# Designing a Minibinder against a Putative Pterin-4-alpha-Carbinolamine Dehydratase

The residue to notice first on this target is a glutamate. It sits on a helix among alanines, a charged group on an otherwise small and nonpolar stretch. The protein is a putative pterin-4-alpha-carbinolamine dehydratase from Gammaproteobacteria.

Target sequence: MTLKQEHCEACRADAPAASQAEIGAWRDEIPDWKLIEEEGVQKLERQFSFPDFVAAMAFTGKVAALAEAEGHHPALLTEWGKVTVTWWSHKLRGLHRNDFICAARTDALAND

The glutamate is E68, and the nearby alanines are A64, A65 and A67. Elsewhere the site offers F53, V54, M57 and A58, then an exposed strand running from A75 to E79, with W80 just beyond it.

The starting binder is a 75-residue minibinder.

Starting binder: HEDEELFSKFSDRSEEYKEFYELFPYFLEKKDKGHVKIKFFDKSGKELSALEPFYYLFLKGSKDDKFKLIIEFED

In silico complex, binder last:
Amino acid sequence: MTLKQEHCEACRADAPAASQAEIGAWRDEIPDWKLIEEEGVQKLERQFSFPDFVAAMAFTGKVAALAEAEGHHPALLTEWGKVTVTWWSHKLRGLHRNDFICAARTDALAND
Amino acid sequence: HEDEELFSKFSDRSEEYKEFYELFPYFLEKKDKGHVKIKFFDKSGKELSALEPFYYLFLKGSKDDKFKLIIEFED
């Protein structure tokens, strides 16, 4: 079962940190996503390009719908022809498998 | 009155951003309750009201306009 076929699960604040091996394996399924750090918090970030603002807004809506369906939410920055999607887990102040699941499913929305 | 005109323009093209259009009233309700931040900024970095971004989208939007829409969820 690949990440894009999975659904998010509840994440407790005391969830164990993912191992380096787990993160590496999960990143292999989402190679276009950057691992970034902001204020000590690790996040997954990718920019998606579009022809204009309306197309960028349409994609924003699709990612927002995914977030509502999964109960897990990203930061979305929409600009003319570009959407920046950032996934992380607030409770962990970092990364959980859910973030990788949602990143993979975000990629699938871009291909539809 | 002005809201009605803005909604007319917003709905005219709603099929181009169907999910956004369908979810936006729900996000406005969550914004009013403090669960979602929806921010729109003009090219100078000035924050706009929630309804003004759609007005800019349909009347002034181009690649030369550096408008930003930010949607942030509060857990």

Its helix 2 lies against the target's helices, and its strand 2 pairs with the target's strand through backbone hydrogen bonds. Structures and changes in binding alike are computed here, not measured.

## 1. K63E and F73W

Both substitutions are in the binder. K63, in a loop, packs against target W80. F73, on strand 2, packs against target H73.

It is binding to the target that is assessed for the K63E and F73W variant; the variant is predicted to bind more strongly than the parent sequence, and it becomes the new parent.

E63 has only slight contact with W80. W73 reaches A64, A67, H73, P74 and L76 and hydrogen-bonds to E68. Tryptophan is larger than phenylalanine and can form a hydrogen bond from its side chain, which probably helps, though the pair is not separated.

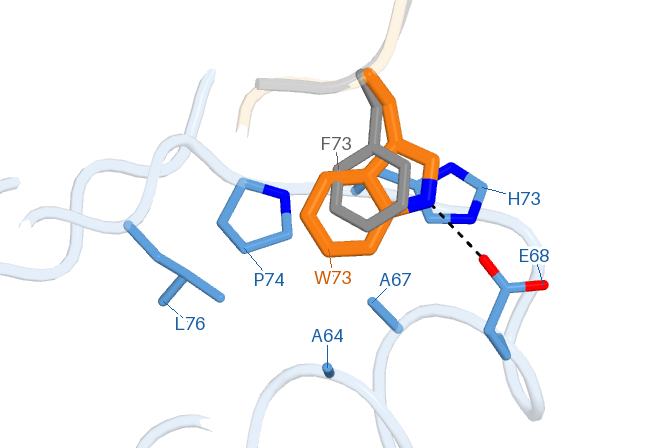
Close-up of F73W, with the old side chain in gray, the new one in orange and target residues A64, A67, E68, H73, P74 and L76 in blue. These views use one predicted model apiece and draw its polar contacts as dashes; the description keeps to bonds found in a majority of the models.

## 2. E72R

E72 is on binder strand 2, where it packs against target A75. The substitution reverses its charge.

Relative to the parent sequence, E72R is predicted to make the binder an equivalent binder of the target. The parent stays as it was.

R72 has only a glancing contact with A75. A small, uncharged alanine offers neither charge much to work with, which may be why the swap matters so little.

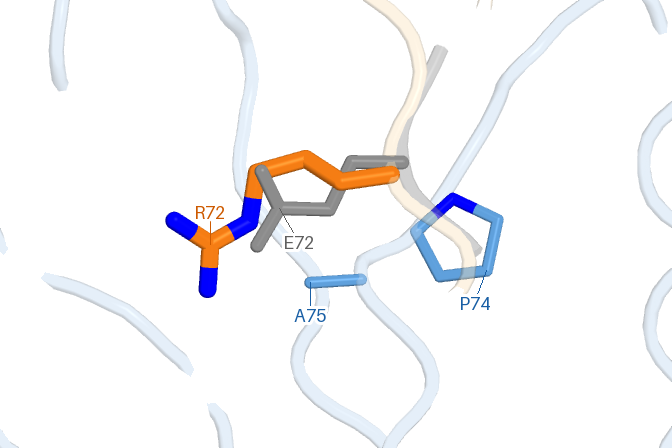
Close-up of E72R, with target residues P74 and A75.

## 3. F67V

F67 lies in the loop leading into binder strand 2 and packs against target F53. Valine is smaller and has no aromatic ring.

Once the F67V variant is considered, binding of the binder to the target is expected to stay level with the parent sequence, which is kept.

V67 still packs against F53. A modest nonpolar side chain seems to be enough here, at least in this version of the binder.

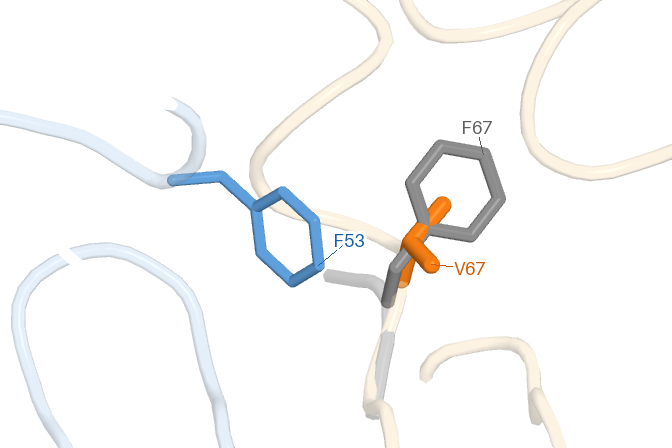
Close-up of F67V, with target residue F53.

## 4. H1S and E63F

H1, at the start of the binder, has no steady contact with the target. E63, the loop residue introduced earlier, has only slight contact with W80.

With H1S and E63F, binding is predicted to improve, and both substitutions are carried forward.

S1 still has no steady contact. F63 packs against F53, V54 and M57, and binder D65 now packs against W80. In exchange, E19 loses A65, L57 loses F53 and K68 loses L77. A likely reason for the gain is that an aromatic ring suits this nonpolar patch better than a charged group does; H1S was not tested apart from it.

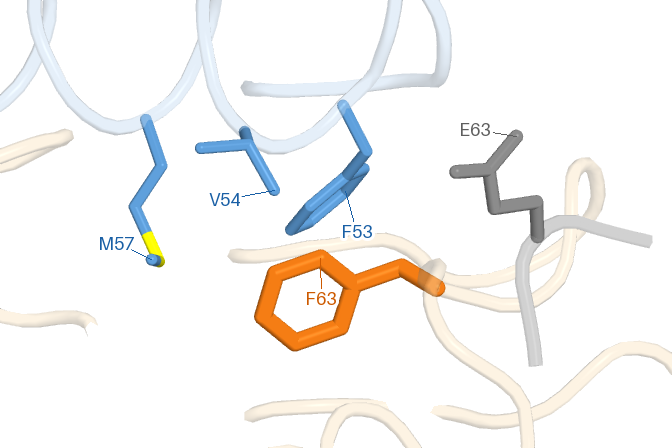
Close-up of E63F, with the old binder laid onto the new pose and target residues F53, V54 and M57.

## 5. L69M

L69 is on binder strand 2. Its backbone hydrogen-bonds with the backbone of target T78, and its side chain packs against the same residue.

It is binding to the target that is assessed for the L69M variant; the variant is predicted to bind less strongly than the parent sequence, which is retained.

M69 keeps both interactions with T78, so the change shows up nearby instead. F40 loses F53, and F63 loses F53 and M57, while K68 regains L77. Methionine's longer side chain may disturb its aromatic neighbours.

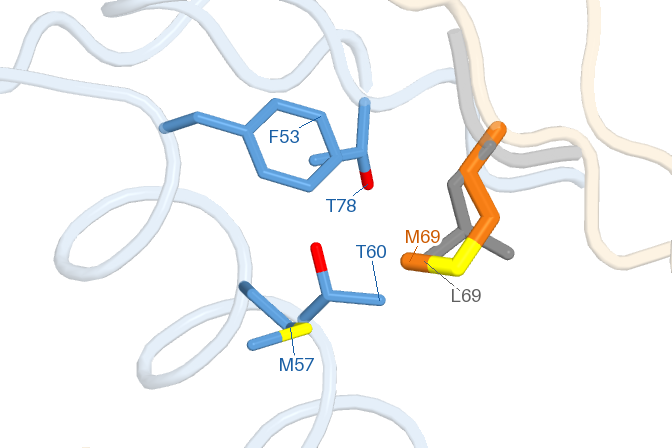
Close-up of L69M, with target residues F53, M57, T60 and T78.

## 6. I70E

I70, next along binder strand 2, packs against target L77. The substitution replaces a nonpolar side chain with an acidic one.

Relative to the parent sequence, I70E is predicted to make the binder a better binder of the target, and E70 is carried forward.

E70 still packs against L77, while E72 loses its contact with A75. These contacts do not explain the gain.

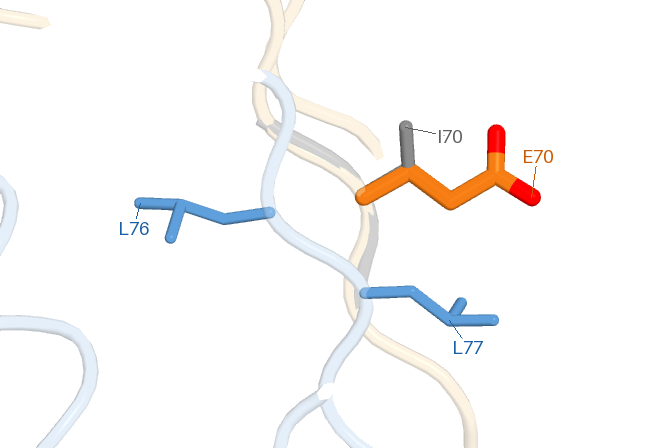
Close-up of I70E, with target residues L76 and L77.

## 7. L23I and I71V

L23, on binder helix 2, packs against target A64 and A65. I71, on strand 2, pairs with L76 through the backbone and packs against it.

Once the L23I and I71V variant is considered, binding of the binder to the target is expected to decrease greatly relative to the parent sequence, which stays in place.

V71 keeps both interactions with L76. I23 leaves the alanines for M57, A58 and G61. E19 gains A58 and F27 gains M57 and T60, but E16 loses V54 and Y17 loses M57 and A58. Isoleucine is as nonpolar as leucine but differently shaped, so fit at position 23 is a plausible cause, though not an isolated one.

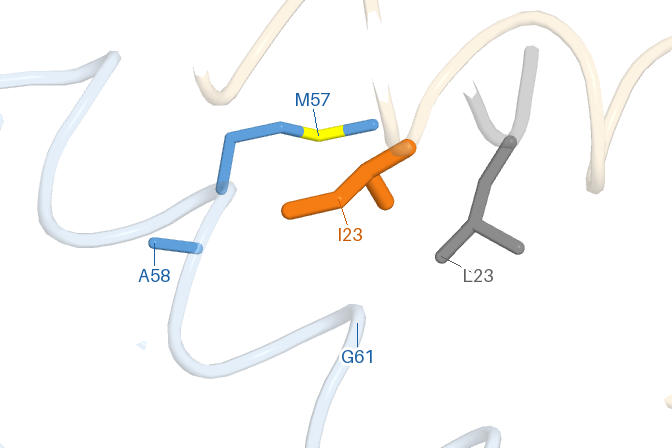
Close-up of L23I, with the old binder laid onto the new pose and target residues M57, A58 and G61.

## 8. L23I and F67V

L23 again starts against A64 and A65, and F67 against F53. Here L23I is paired with the valine already seen alone at position 67.

With L23I and F67V, binding is predicted to weaken greatly, and the parent sequence is unchanged.

I23 has only slight contact with G61, and V67 only slight contact with F53, T78 and E79. K30 gains a salt bridge with E68 and L69 gains M57, while Y17 loses A58 and F63 loses M57. Since F67V alone made little difference in an earlier parent, suspicion falls on L23I, but that background lacked F63 and E70.

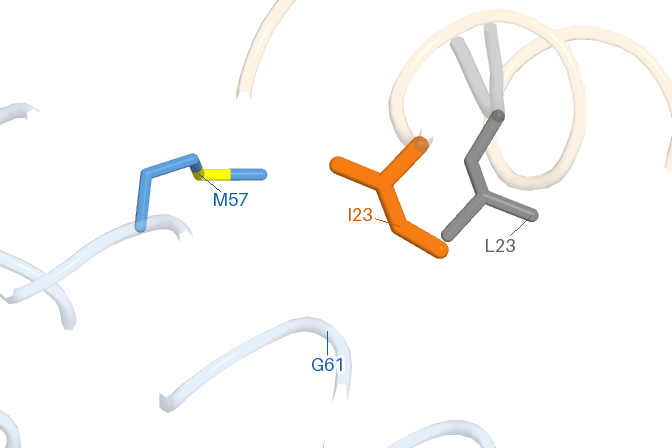
Close-up of L23I, with the old binder laid onto the new pose and target residues M57 and G61.

## 9. L23Q and F67Y

The same positions now receive more polar side chains: glutamine on the helix in place of L23, which packs against A64 and A65, and tyrosine in the loop in place of F67, which packs against F53.

It is binding to the target that is assessed for the L23Q and F67Y variant; the variant is predicted to bind far less strongly than the parent sequence, which is kept.

Q23 holds A65 but not A64, and Y67 only grazes F53, T78, E79 and W80. L69 gains M57, while Y17 loses A58 and F63 loses M57. A polar amide against alanines is a likely cost, though the two substitutions cannot be told apart.

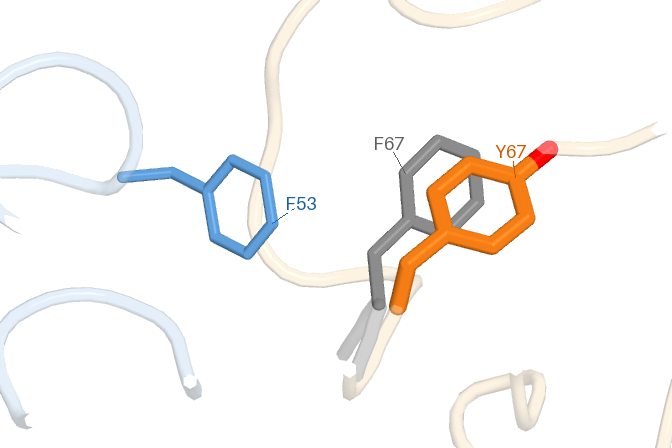
Close-up of F67Y, with target residue F53.

## 10. L69A

L69 returns, with its backbone pairing to T78 and its side chain packed there. Alanine removes most of that side chain.

Relative to the parent sequence, L69A is predicted to make the binder a much poorer binder of the target. The parent stands.

A69 keeps the backbone hydrogen bond but loses the packing on T78. L23 gains G61, F27 gains T60 and K30 forms a salt bridge with E68, yet E16 loses V54 and Y17 loses M57 and A58. The lost nonpolar bulk is the probable cause; backbone pairing alone does not seem to be enough.

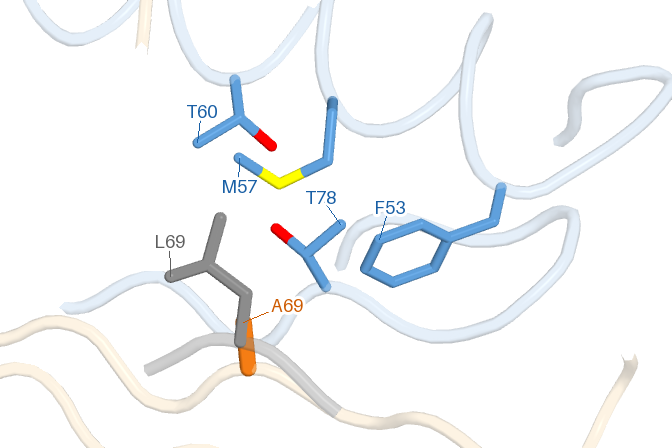
Close-up of L69A, with target residues F53, M57, T60 and T78.

## 11. F20Y and L57V

F20, on binder helix 2, packs against target M57 and G61. L57, on helix 3, has only slight contact with V54.

Once the F20Y and L57V variant is considered, binding of the binder to the target is expected to decrease greatly relative to the parent sequence, which remains.

Y20 has no steady contact, and V57 only brushes F53. L23 gains G61, K30 a salt bridge with E68 and L69 a contact with M57, but E16 loses V54 and Y17 loses M57 and A58. Tyrosine's added hydroxyl may sit poorly in a nonpolar contact, though L57V could also contribute.

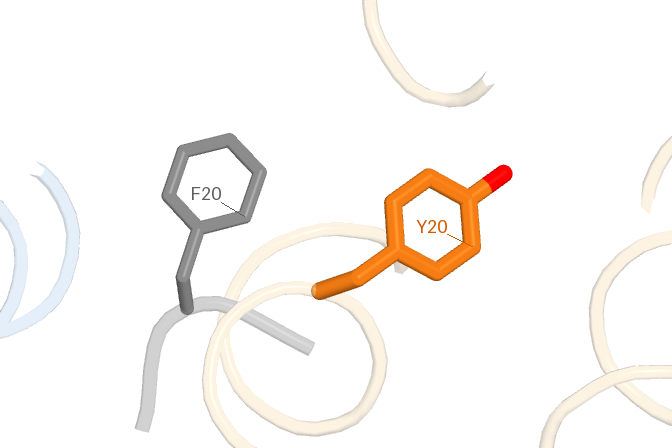
Close-up of F20Y, with the old binder laid onto the new pose and no target residue close enough to be drawn.

## 12. K30H and L69I

K30, on binder helix 2, has no steady contact with the target. L69 pairs with T78 and packs against it.

With K30H and L69I, binding is predicted to weaken greatly, and the parent sequence is retained.

H30 also has no steady contact. I69 keeps T78 and its backbone hydrogen bond, and adds F53 and M57. F20 gains T60, while F40 loses F53. The contacts do not explain so large a drop, a reminder that touching more residues is not the same as binding better.

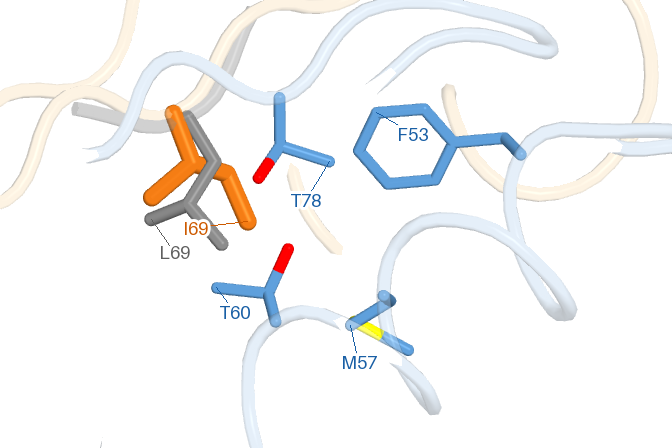
Close-up of L69I, with target residues F53, M57, T60 and T78.

## 13. L23W and F40I

L23 packs against A64 and A65. F40, on binder strand 1, packs against F53 and M57.

It is binding to the target that is assessed for the L23W and F40I variant; the variant is predicted to bind far less strongly than the parent sequence, which is unchanged.

W23 moves to M57, T60 and G61, and I40 has no steady contact. K30 gains a salt bridge with E68 and L69 gains M57, while E16 loses V54 and Y17 loses M57 and A58. Tryptophan may be too large for the place leucine fills beside the alanines, and the lost aromatic ring at position 40 may add to the cost.

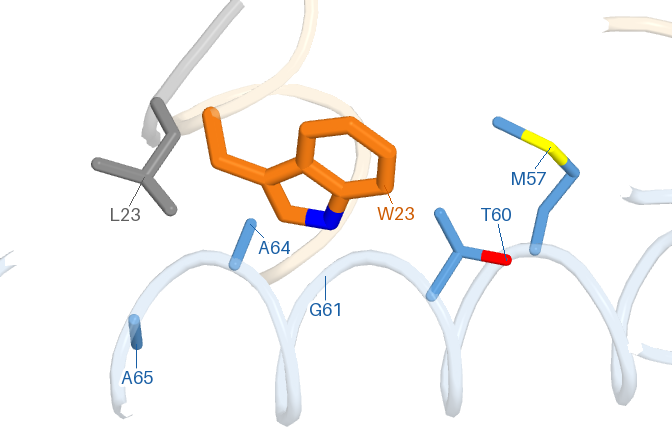
Close-up of L23W, with target residues M57, T60, G61, A64 and A65.

## 14. F63L and L69E

F63 packs against F53, V54 and M57. L69 pairs with T78 and packs there.

Relative to the parent sequence, F63L and L69E together are predicted to make the binder a much poorer binder of the target. The parent is kept.

The model settles on no dependable arrangement for this variant, so its new contacts cannot be read. A charge in place of leucine's nonpolar side chain is a reasonable suspect, but the loss of the ring at position 63 is not ruled out.

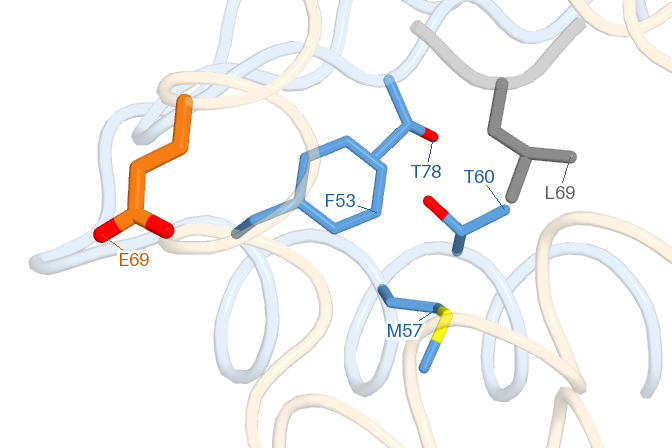
Close-up of L69E, with the variant laid onto the earlier design's pose and target residues F53, M57, T60 and T78.

## 15. Y26L and F40L

Y26, on binder helix 2, hydrogen-bonds to E68 and packs against it. F40 packs against F53 and M57.

Once the Y26L and F40L variant is considered, binding of the binder to the target is expected to decrease greatly relative to the parent sequence, which stays.

L26 only grazes E68, and L40 has no steady contact. K30 forms a salt bridge with E68, but F63 loses V54 and M57, and D65 loses W80. Leucine's side chain cannot hydrogen-bond to the glutamate, which probably accounts for part of the loss.

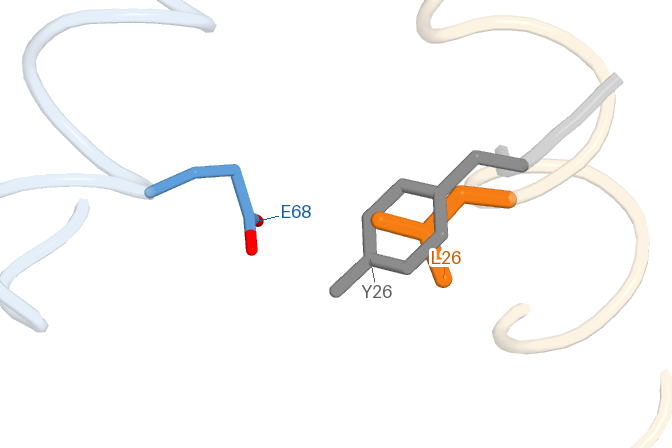
Close-up of Y26L, with target residue E68.

## 16. Y17L and Y26K

Y17, in a binder loop, packs against M57 and A58. Y26 again starts hydrogen-bonded to E68 and packed against it.

With Y17L and Y26K, binding is predicted to weaken greatly, and the parent sequence is unchanged.

L17 keeps M57 and A58 and adds V54, whereas K26 has no steady contact, despite a charge opposite to that of E68. Salt bridges appear elsewhere, from R13 to target D52 and from K30 to E68; R13 also packs against V54, and E19 loses G61. The lost tyrosine contact at position 26 is the likelier cause, but the pair is not separated.

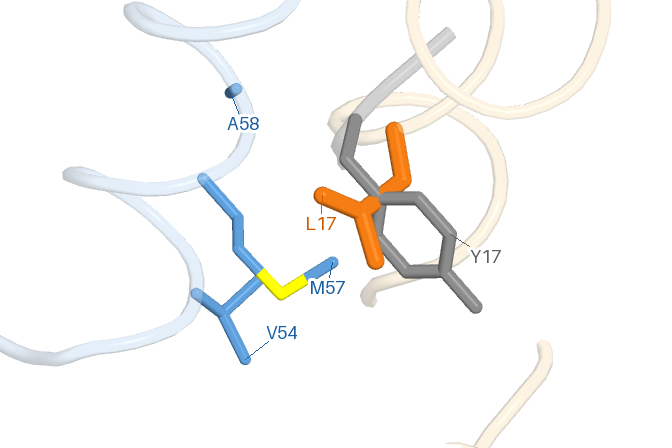
Close-up of Y17L, with target residues V54, M57 and A58.

## 17. F40I and F63I

F40 packs against F53 and M57, and F63 against F53, V54 and M57. Both aromatic rings give way to isoleucine.

It is binding to the target that is assessed for the F40I and F63I variant; the variant is predicted to bind far less strongly than the parent sequence, which is not replaced.

I40 has no steady contact, and I63 keeps only F53. F58 gains M57, while Y17 loses A58, D65 loses W80 and I71 loses its packing on L76. Losing both aromatic rings beside F53 and M57 is the probable reason.

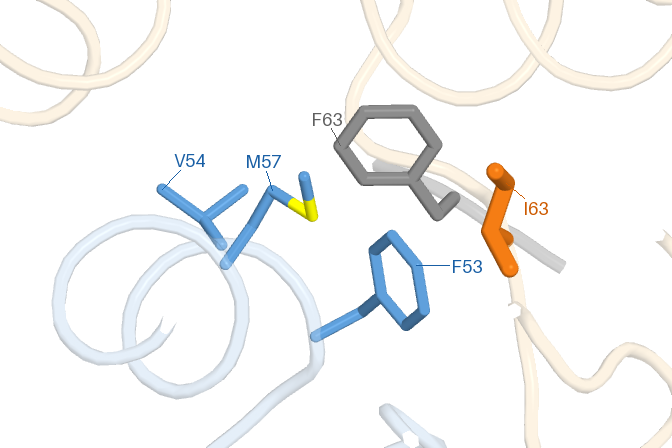
Close-up of F63I, with target residues F53, V54 and M57.

## The final design

The best design overall is the parent sequence reached with I70E. It differs from the starting binder by H1S, K63F, I70E and F73W, and it is predicted to bind far better than that start.

Final binder: SEDEELFSKFSDRSEEYKEFYELFPYFLEKKDKGHVKIKFFDKSGKELSALEPFYYLFLKGSFDDKFKLEIEWED

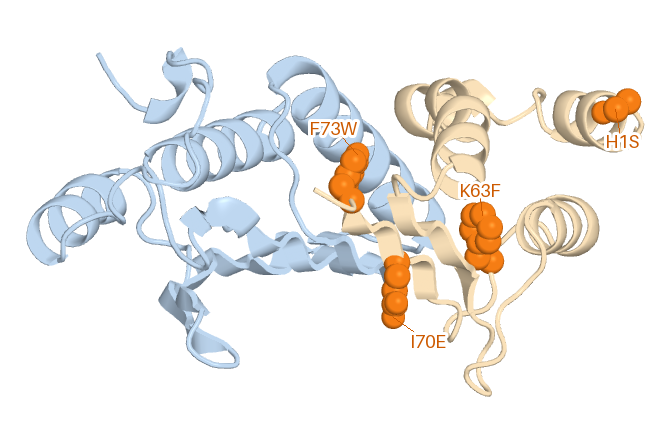
The whole final complex, with the target in pale blue, the binder in pale orange and the side chains that differ from the start as orange spheres.

## What this target wants from a binder

The predictions favor a large aromatic side chain that can also hydrogen-bond at position 73, where tryptophan meets the alanines, H73, P74, L76 and E68. They also favor tyrosine at 26, beside E68. Leucine and lysine there each coincide with a large predicted loss, though always alongside another substitution, and a salt bridge from K30 to E68 never comes with a gain.

Around F53, V54 and M57, the predictions favor phenylalanine at 63, and probably at 40 and 20 too, although those were changed only in pairs. Leucine at 23 suits A64 and A65; isoleucine, glutamine and tryptophan all come with large losses, again in pairs.

Position 69 gives the clearest warning. Methionine alone is predicted to be worse and alanine alone far worse, while isoleucine and glutamate fail in company. Leucine is the side chain to keep, along with the backbone pairing to T78.

Some positions are more forgiving. Either charge is tolerated at 72, valine at 67 was neutral in an earlier parent, and glutamate at 70 is favored for reasons the contacts do not show. What to avoid is trimming or reshaping the nonpolar side chains that face the target's helices, or trusting a new salt bridge to make up for their loss.